The target is a bacterial sensory transduction regulator from Spirochaeta africana.

Target sequence: MKERIRRVTLLFKELGYNIESEEYDEDAYTAGFHRAATPGGFIYIDRECRFLELAYTFLFSARLGAFLRAQMSILQDICYEFGCYYVVRTEGEDIIFTIHSKLYYAGLNYFSLKETLRDLTTAVQAVEEQVGILFDPDIEGSNYEGS

Starting binder: KKSRIERFLERVFKIGGKILDEYLENGTDEEVVEAYRELLKHFDRGTIDRILRKLLSEEQYKEVKRVIRERLR

Structure prediction before any mutation:
């Protein structure tokens, strides 16, 4: 685990990312990654998985469930286009939509990580463009421009 | 038994909470600005709002939102 984490974090740093908020225990390693002018995200290294997982998480009110359901075919097409997958979970009054990429350690290097991050970042930006207005409560008026 | 995605999401939310705890010790306006900027590195604005709503009291949330509007727009 420590060698795997070191290999992954060194590659992120070589690509110009900062690694922050590290959480490591016997089962897994999680950290935030960030680089200026691009969406950041999360690293997830599970001891029992043979792949590195990268993720970005969107949270919104469960009362927006109907709007999210209406968008799902578009969101899944975005994920498919960029080789990403997604998970949707309802937790209490929140709906959590997470975009994932994975990269097997056998194929992990500077170039494969670079391309995987490029695709994930592009998918995240496309999703933000599609539904970001729906999830931004700081917009004056409603959470949706056409409210 | 928690699934792998459930464990991952718990860790992500824990990171958000630790950022808030680390930066909001005294609740000063400067601490609020720093916490929000740290959260923006990893989360969109809507997600940050949900994190704040979940982890702060109603009174704290209103004050944090006021500071963010005044200092960060």
């Amino acid at each position: 685990m420590k060698e795997r984490i070191r290999r992954v974090t060194l590659l992120f740093k070589e690509l110009g990312y900062n690694i922050e908020s590290e959480e490591y225990d016997e089962d897994a390693y999680t950290a935030g990654f960030h680089r200026a002018a691009t969406p950041g995200g999360f690293i997830y290294i599970d001891r029992e998985c043979r792949f590195l997982e990268l993720a970005y998480t969107f949270l919104f009110s469960a009362r927006l469930g109907a709007f999210l359901r209406a968008q799902m075919s578009i969101l899944q097409d975005i994920c498919y286009e960029f080789g990403c997958y997604y998970v949707v979970r309802t937790e209490g009054e929140d709906i959590i939509f997470t975009i994932h990429s994975k990269l097997y350690y056998a194929g992990l290097n500077y170039f494969s990580l670079k391309e995987t991050l490029r695709d994930l970042t592009t998918a995240v930006q496309a999703v933000e463009e599609q539904v970001g207005i729906l999830f931004d409560p700081d917009i004056e008026g409603s959470n949706y421009e056409g409210s | 038994k928690k699934s792998r995605i459930e464990r991952f999401l718990e860790r992500v939310f824990k990171i958000g909470g630790k950022i808030l705890d680390e930066y909001l010790e005294n609740g000063t306006d400067e601490e609020v600005v720093e916490a929000y900027r740290e959260l923006l590195k990893h989360f969109d604005r809507g997600t940050i709002d949900r994190i704040l709503r979940k982890l702060l009291s109603e009174e704290q949330y209103k004050e944090v939102k006021r500071v963010i509007r005044e200092r960060l727009r």

Every structure here, and every effect on binding, comes from computation rather than experiment.

The first step makes three replacements in the binder: L9H, H42A and F43I. In the first helix, L9 rests on the target's I96. At the end of the second, H42 lies against target G32, F33 and F42 and hydrogen bonds to the F33 backbone, while F43 in the following loop also touches target F42. By the model, the result is far less likely to bind. It has no reliable pose, so lost packing is only a plausible cause, and no single replacement can be blamed.

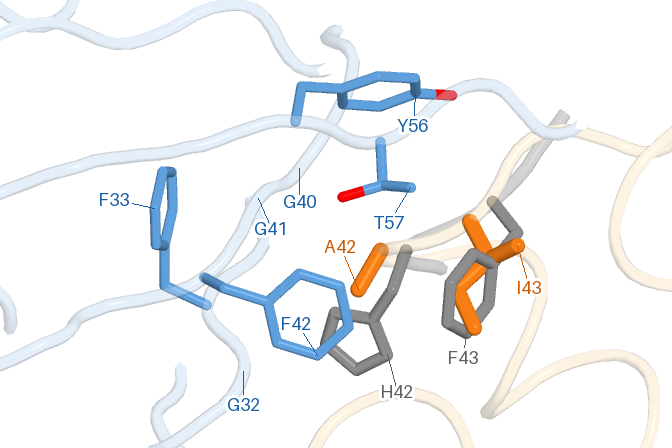
H42A and F43I near target G32, F33 and F42, with old side chains in gray, new ones in orange and target residues in blue. The close-ups each come from a single predicted structure, whose polar contacts are dashed; only those that persist from model to model count as bonds in the text.

Next comes I15L, at a first-helix position that touches the target's S21, A31 and F42. The predicted chance of binding hardly moves, and the starting design remains the parent. Leucine keeps S21 and F42 but loses A31, which suggests that this contact is dispensable.

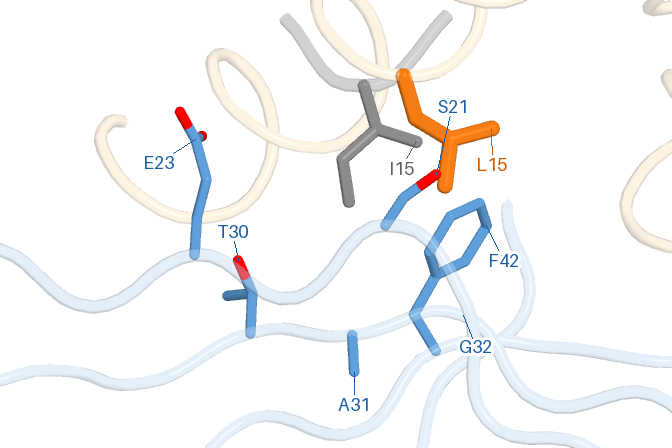
I15L beside target S21, A31 and F42.

The third step combines F8V, E38H and D44F. The binder's F8 sits among target F42, Y44, A55 and H100, and E38 is close to the like-charged target E20. In the loop, D44 touches target F58 and hydrogen bonds through its backbone to Y56. The model finds this design about as likely to bind, so the parent stays. Valine reaches only target Y44, histidine hydrogen bonds to E20, and the new phenylalanine adds E128 and F135. Gains and losses may cancel.

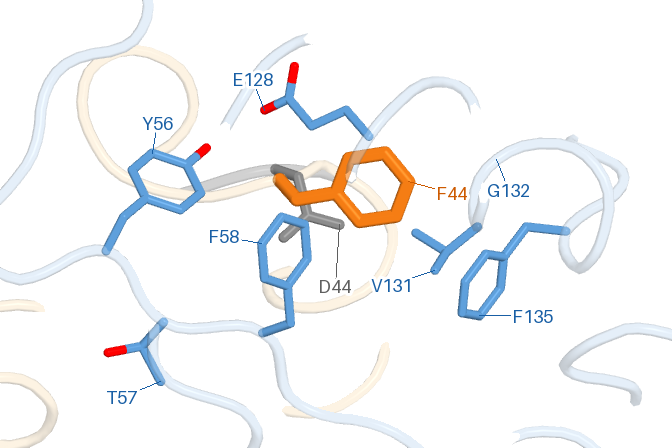
D44F with target Y56, F58, E128 and F135.

F8W, I15V and R69K follow. The first two alter the helix residues flanking target F42, while R69, in the fourth helix, only grazes target D138. Predicted binding is essentially unchanged, and none is kept. In a shifted pose, tryptophan adds target I43 to the old contacts, valine just brushes S21 and F42, and lysine finds no steady partner. A larger ring brings no evident benefit in this company.

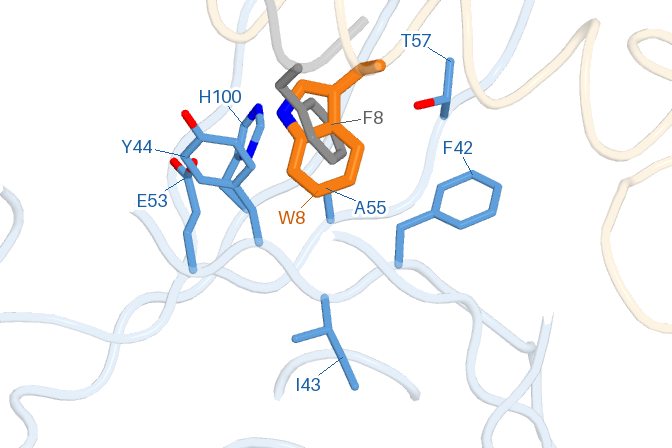
F8W among target F42, I43, Y44, A55 and H100.

R50D reverses a charge in the third helix. The arginine lies along target L59 and S61, hydrogen bonds to the E93 backbone and forms a salt bridge with D94. Binding becomes much less likely in the model, which cannot place the binder with confidence. Aspartate is probably too short for those contacts, and it brings negative charge to an acidic loop.

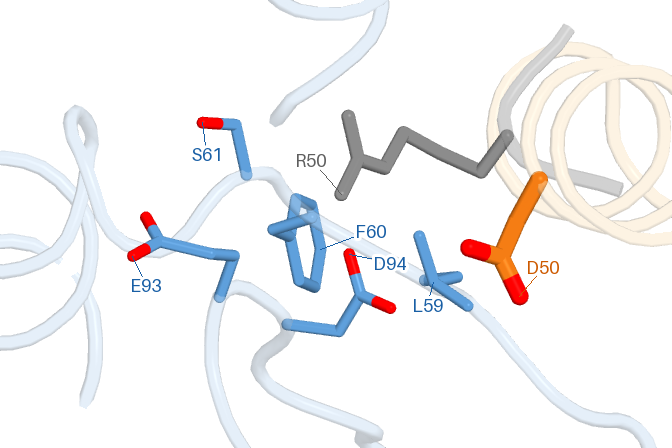
R50D near target L59, S61, E93 and D94.

H42R replaces the binder histidine that lies against target G32, F33 and F42. This design is more likely to bind, by the model, and becomes the parent. Arginine keeps the contact with target F42 and gains a salt bridge to E20 and a hydrogen bond to S21, while the binder's T47 settles against target F58. A long, positive side chain seems well suited to reaching this acidic strand.

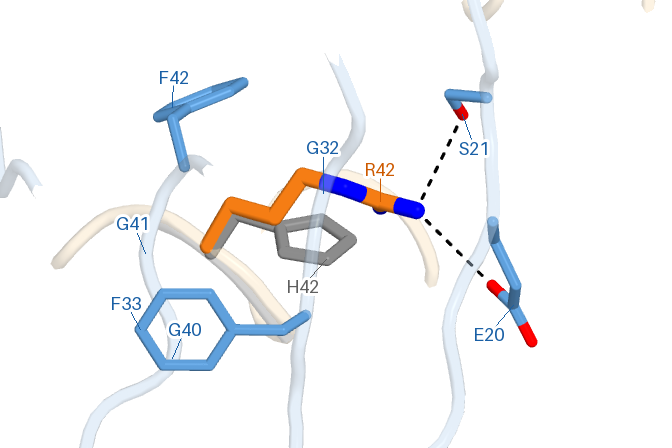
H42R with target E20, S21, F33 and F42.

Then come F8Q, D44N and D49E. The binder's F8 is still in its largely aromatic patch, D44 meets target Y56 and F58 near the like-charged E128, and D49 has no steady partner. The model rates binding about as likely as before, and the parent stands. The pose shifts, with glutamine touching only target F42, asparagine adding hydrogen bonds to Y56 and the T57 backbone, and glutamate staying free. An aromatic ring at binder position 8 appears optional.

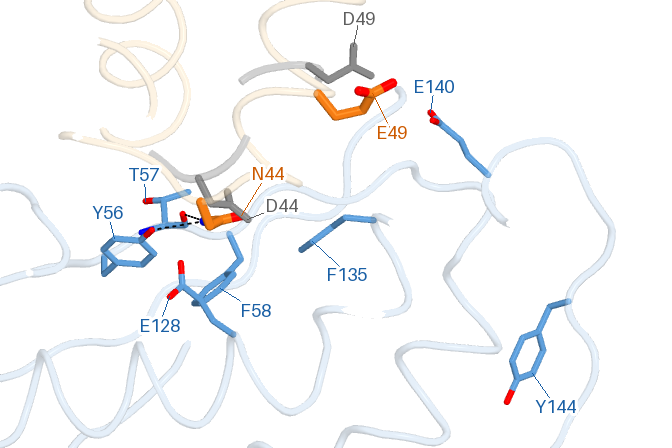
D44N and D49E with target Y56, F58, E128 and E140.

E63N changes a fourth-helix residue that makes no lasting contact with the target. The design comes out less likely to bind in the model and is dropped. Asparagine makes no contact either. Elsewhere, the binder's K41 loses its salt bridge to target E20 and R42 its hydrogen bond to S21, but the contacts do not explain why.

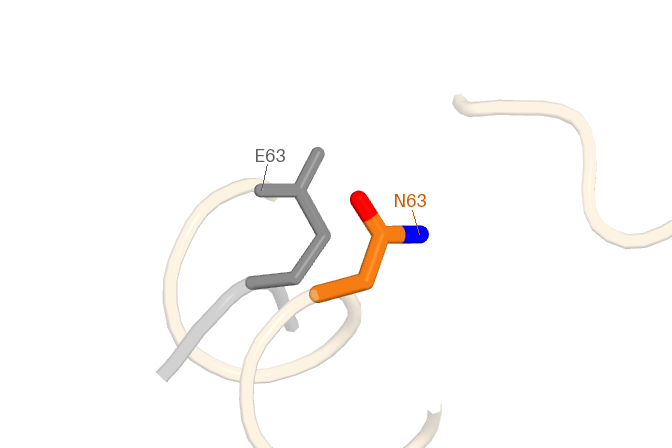
E63N, with no target residue close enough to draw.

K41H alters that second-helix lysine, which pairs with the target's E20 and leans on H34. The modelled likelihood of binding falls, so lysine stays. Histidine still touches H34 and adds a backbone hydrogen bond with target G40, but offers E20 only a hydrogen bond. Being mostly neutral, it is probably a poor substitute for a full positive charge.

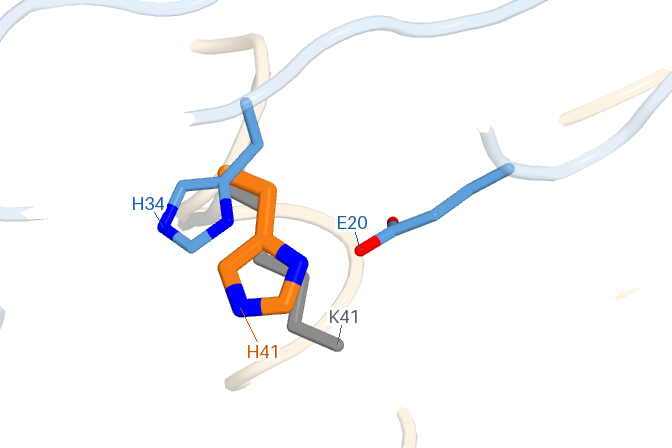
K41H beside target E20 and H34.

K41E puts an acid in place of the same lysine, opposite target E20 and H34. By the model, this version is far less likely to bind. It retains H34 and makes the same backbone bond to G40, but now sets one negative charge against another. The order of lysine, then histidine, then glutamate points to charge as the deciding property.

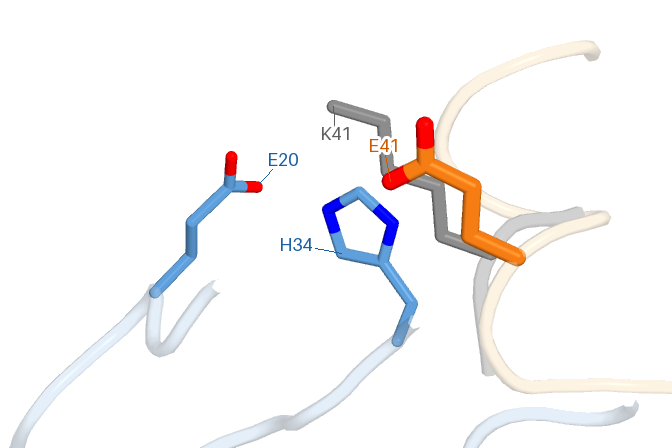
K41E beside target E20 and H34.

R53Y changes a third-helix arginine with no regular target partner. The model sees little difference in the chance of binding, and the parent is retained. Tyrosine only skims the target's E93, so this position probably lies too far out to matter much.

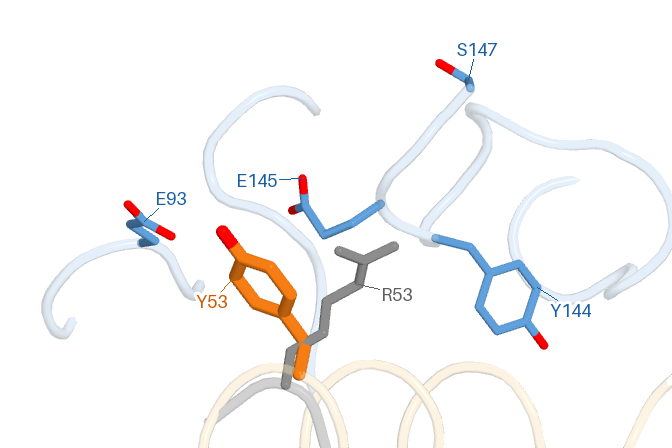
R53Y with target E93, Y144 and E145.

The next step brings I5L, V12S and F43H. The binder's I5 touches target V87, while V12 and F43 both rest on target F42. Together they leave the design much less likely to bind, according to the model. The pose moves: leucine and serine keep the old partners, but histidine turns to target F58 and L59, and the binder's L9 loses target I96. Making two hydrophobic neighbors of target F42 polar may be the cost, though neither is tested alone.

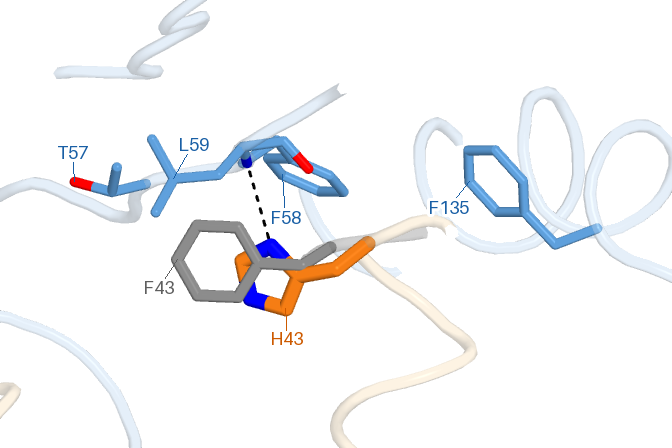
F43H near target F58 and L59, with the old binder laid onto the new pose.

R4Y, R42K and R50K replace three binder arginines. R4 lies across target Y44, D46, C49 and F51 and pairs with E53, while R42 and R50 bridge to target E20 and D94, respectively. Predicted binding becomes far less likely, and no trustworthy pose emerges. The missing charge at position 4 could be responsible, as could lysine's shorter reach and fewer hydrogen bond donors.

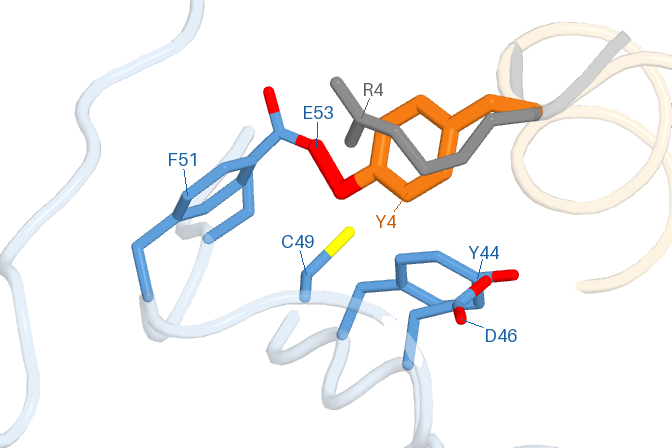
R4Y near target Y44, D46, F51 and E53.

I5E, F8N and R11K all fall on the first helix. I5 touches target V87, F8 contacts target F42, Y44, A55 and H100, and R11 pairs with target D25 while lying on A28 and T30. The model makes this design far more likely to bind, and it becomes the parent.

In a shifted pose, glutamate keeps V87 and hydrogen bonds to target T98 and H100, while asparagine touches only F42. Lysine lies against target A31 and F42, hydrogen bonds to S21 and T30, and forms a salt bridge with E23. A smaller residue at position 8 may let the helix settle where these polar bonds can form, but the three replacements share the credit.

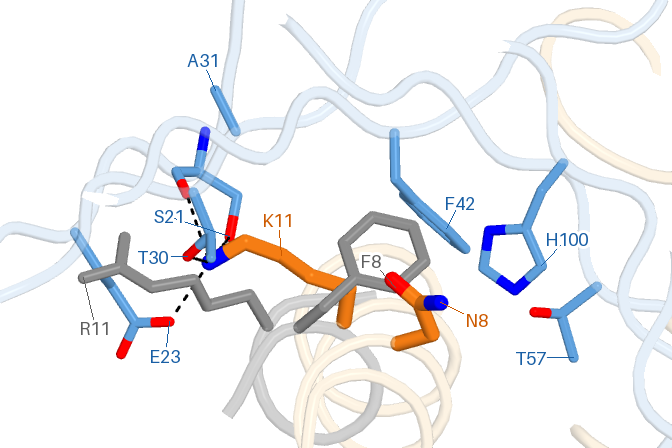
R11K and F8N with target S21, E23, T30 and F42, with the old binder laid onto the new pose.

E5W, F43I and D44N come next. The binder's E5 bonds to target T98 and H100, F43 lightly touches target F42 and Y56, and D44 hydrogen bonds to Y56 beside F58 and E128. The computed chance of binding drops sharply, and the parent stays. Tryptophan lies on target V87, R89 and I96 without glutamate's hydrogen bonds, isoleucine only grazes Y56, and asparagine loses one bond to Y56. Since D44N was tolerated in an earlier combination, the other two are likelier causes.

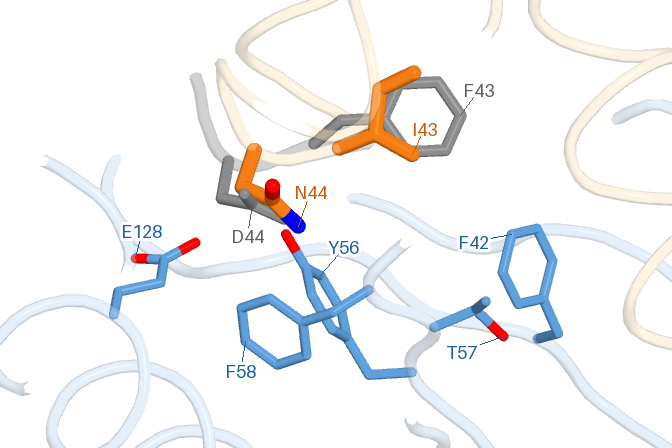
D44N and F43I near target F42, Y56, F58 and E128.

Another step joins E5M, K11R and I15V. Besides E5 and its bonds to target T98 and H100, it changes K11, which bonds to target S21, E23 and T30, and I15, which touches target E20, S21 and F42. This design is far less likely to bind by the model's estimate, and is set aside. Methionine packs without hydrogen bonding, arginine keeps the E23 salt bridge but loses the bonds to S21 and T30, and valine reaches only F42. Extra packing at position 5 does not seem to repay the lost polar contacts.

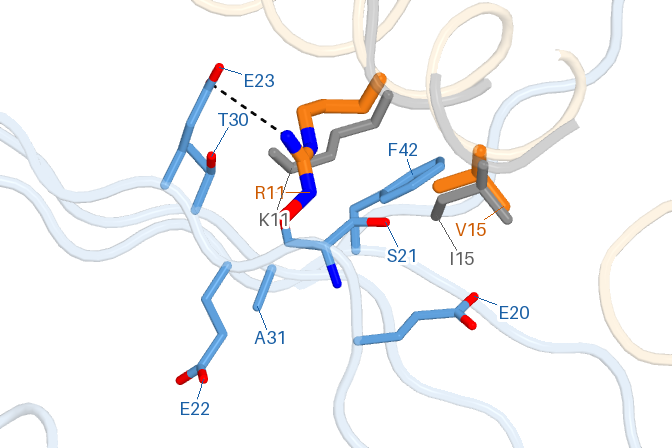
K11R and I15V with target S21, E23, T30 and F42.

K11Y, I15L and D44F revisit the binder's lysine and isoleucine near target S21 and F42, and its aspartate beside target Y56 and F58. Binding is about as likely as for the parent, the model says, so the parent holds. As the pose shifts, tyrosine lies on target S21, G32 and F42 and bonds to the G41 backbone, leucine touches only E20, and phenylalanine spreads across F58, E128, V131 and F135. The new packing may offset the loss of lysine's bonds.

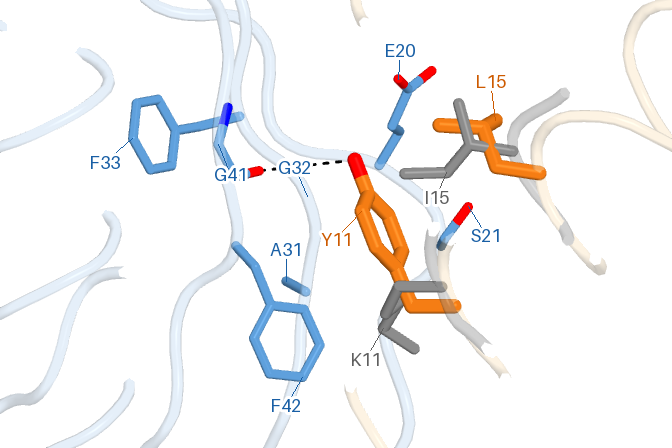
K11Y and I15L with target E20, S21, G32, G41 and F42.

The best design overall carries I5E, F8N, R11K and H42R. The model gives it a confident interface and finds it far more likely to bind than the start.

Final binder: KKSREERNLEKVFKIGGKILDEYLENGTDEEVVEAYRELLKRFDRGTIDRILRKLLSEEQYKEVKRVIRERLR

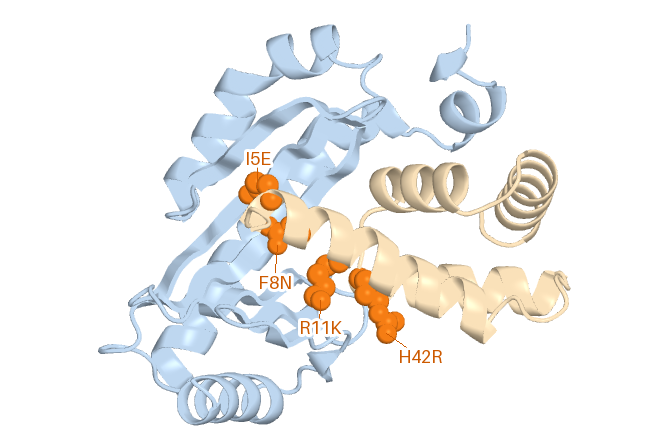
The whole final complex, with the target in pale blue, the binder in pale orange and side chains that differ from the start as orange spheres.

The predictions favor a binder that meets this target's acidic residues with long, positive side chains. Single replacements support arginine at binder position 50 for target D94, arginine at 42 for E20, and lysine at 41, although that lysine's salt bridge is absent from the final pose. The binder's R4, R7, K14 and K54 extend the pattern to target E53, D25, E23 and D94.

On the first helix, the favored combination is glutamate at 5 for target T98 and H100, asparagine at 8, and lysine at 11 for target S21, E23 and T30. Hydrophobic residues at binder positions 9, 12 and 15 cover target L59, I96 and F42, while position 44 bonds through its backbone to target Y56 and accepts varied side chains in some combinations.

The predictions argue against acids at binder positions 41 and 50, histidine at 41, and asparagine at 63. With less certainty, since these changes only appear in groups, they also discourage replacing the binder's F43 or trading E5 for a large hydrophobic residue.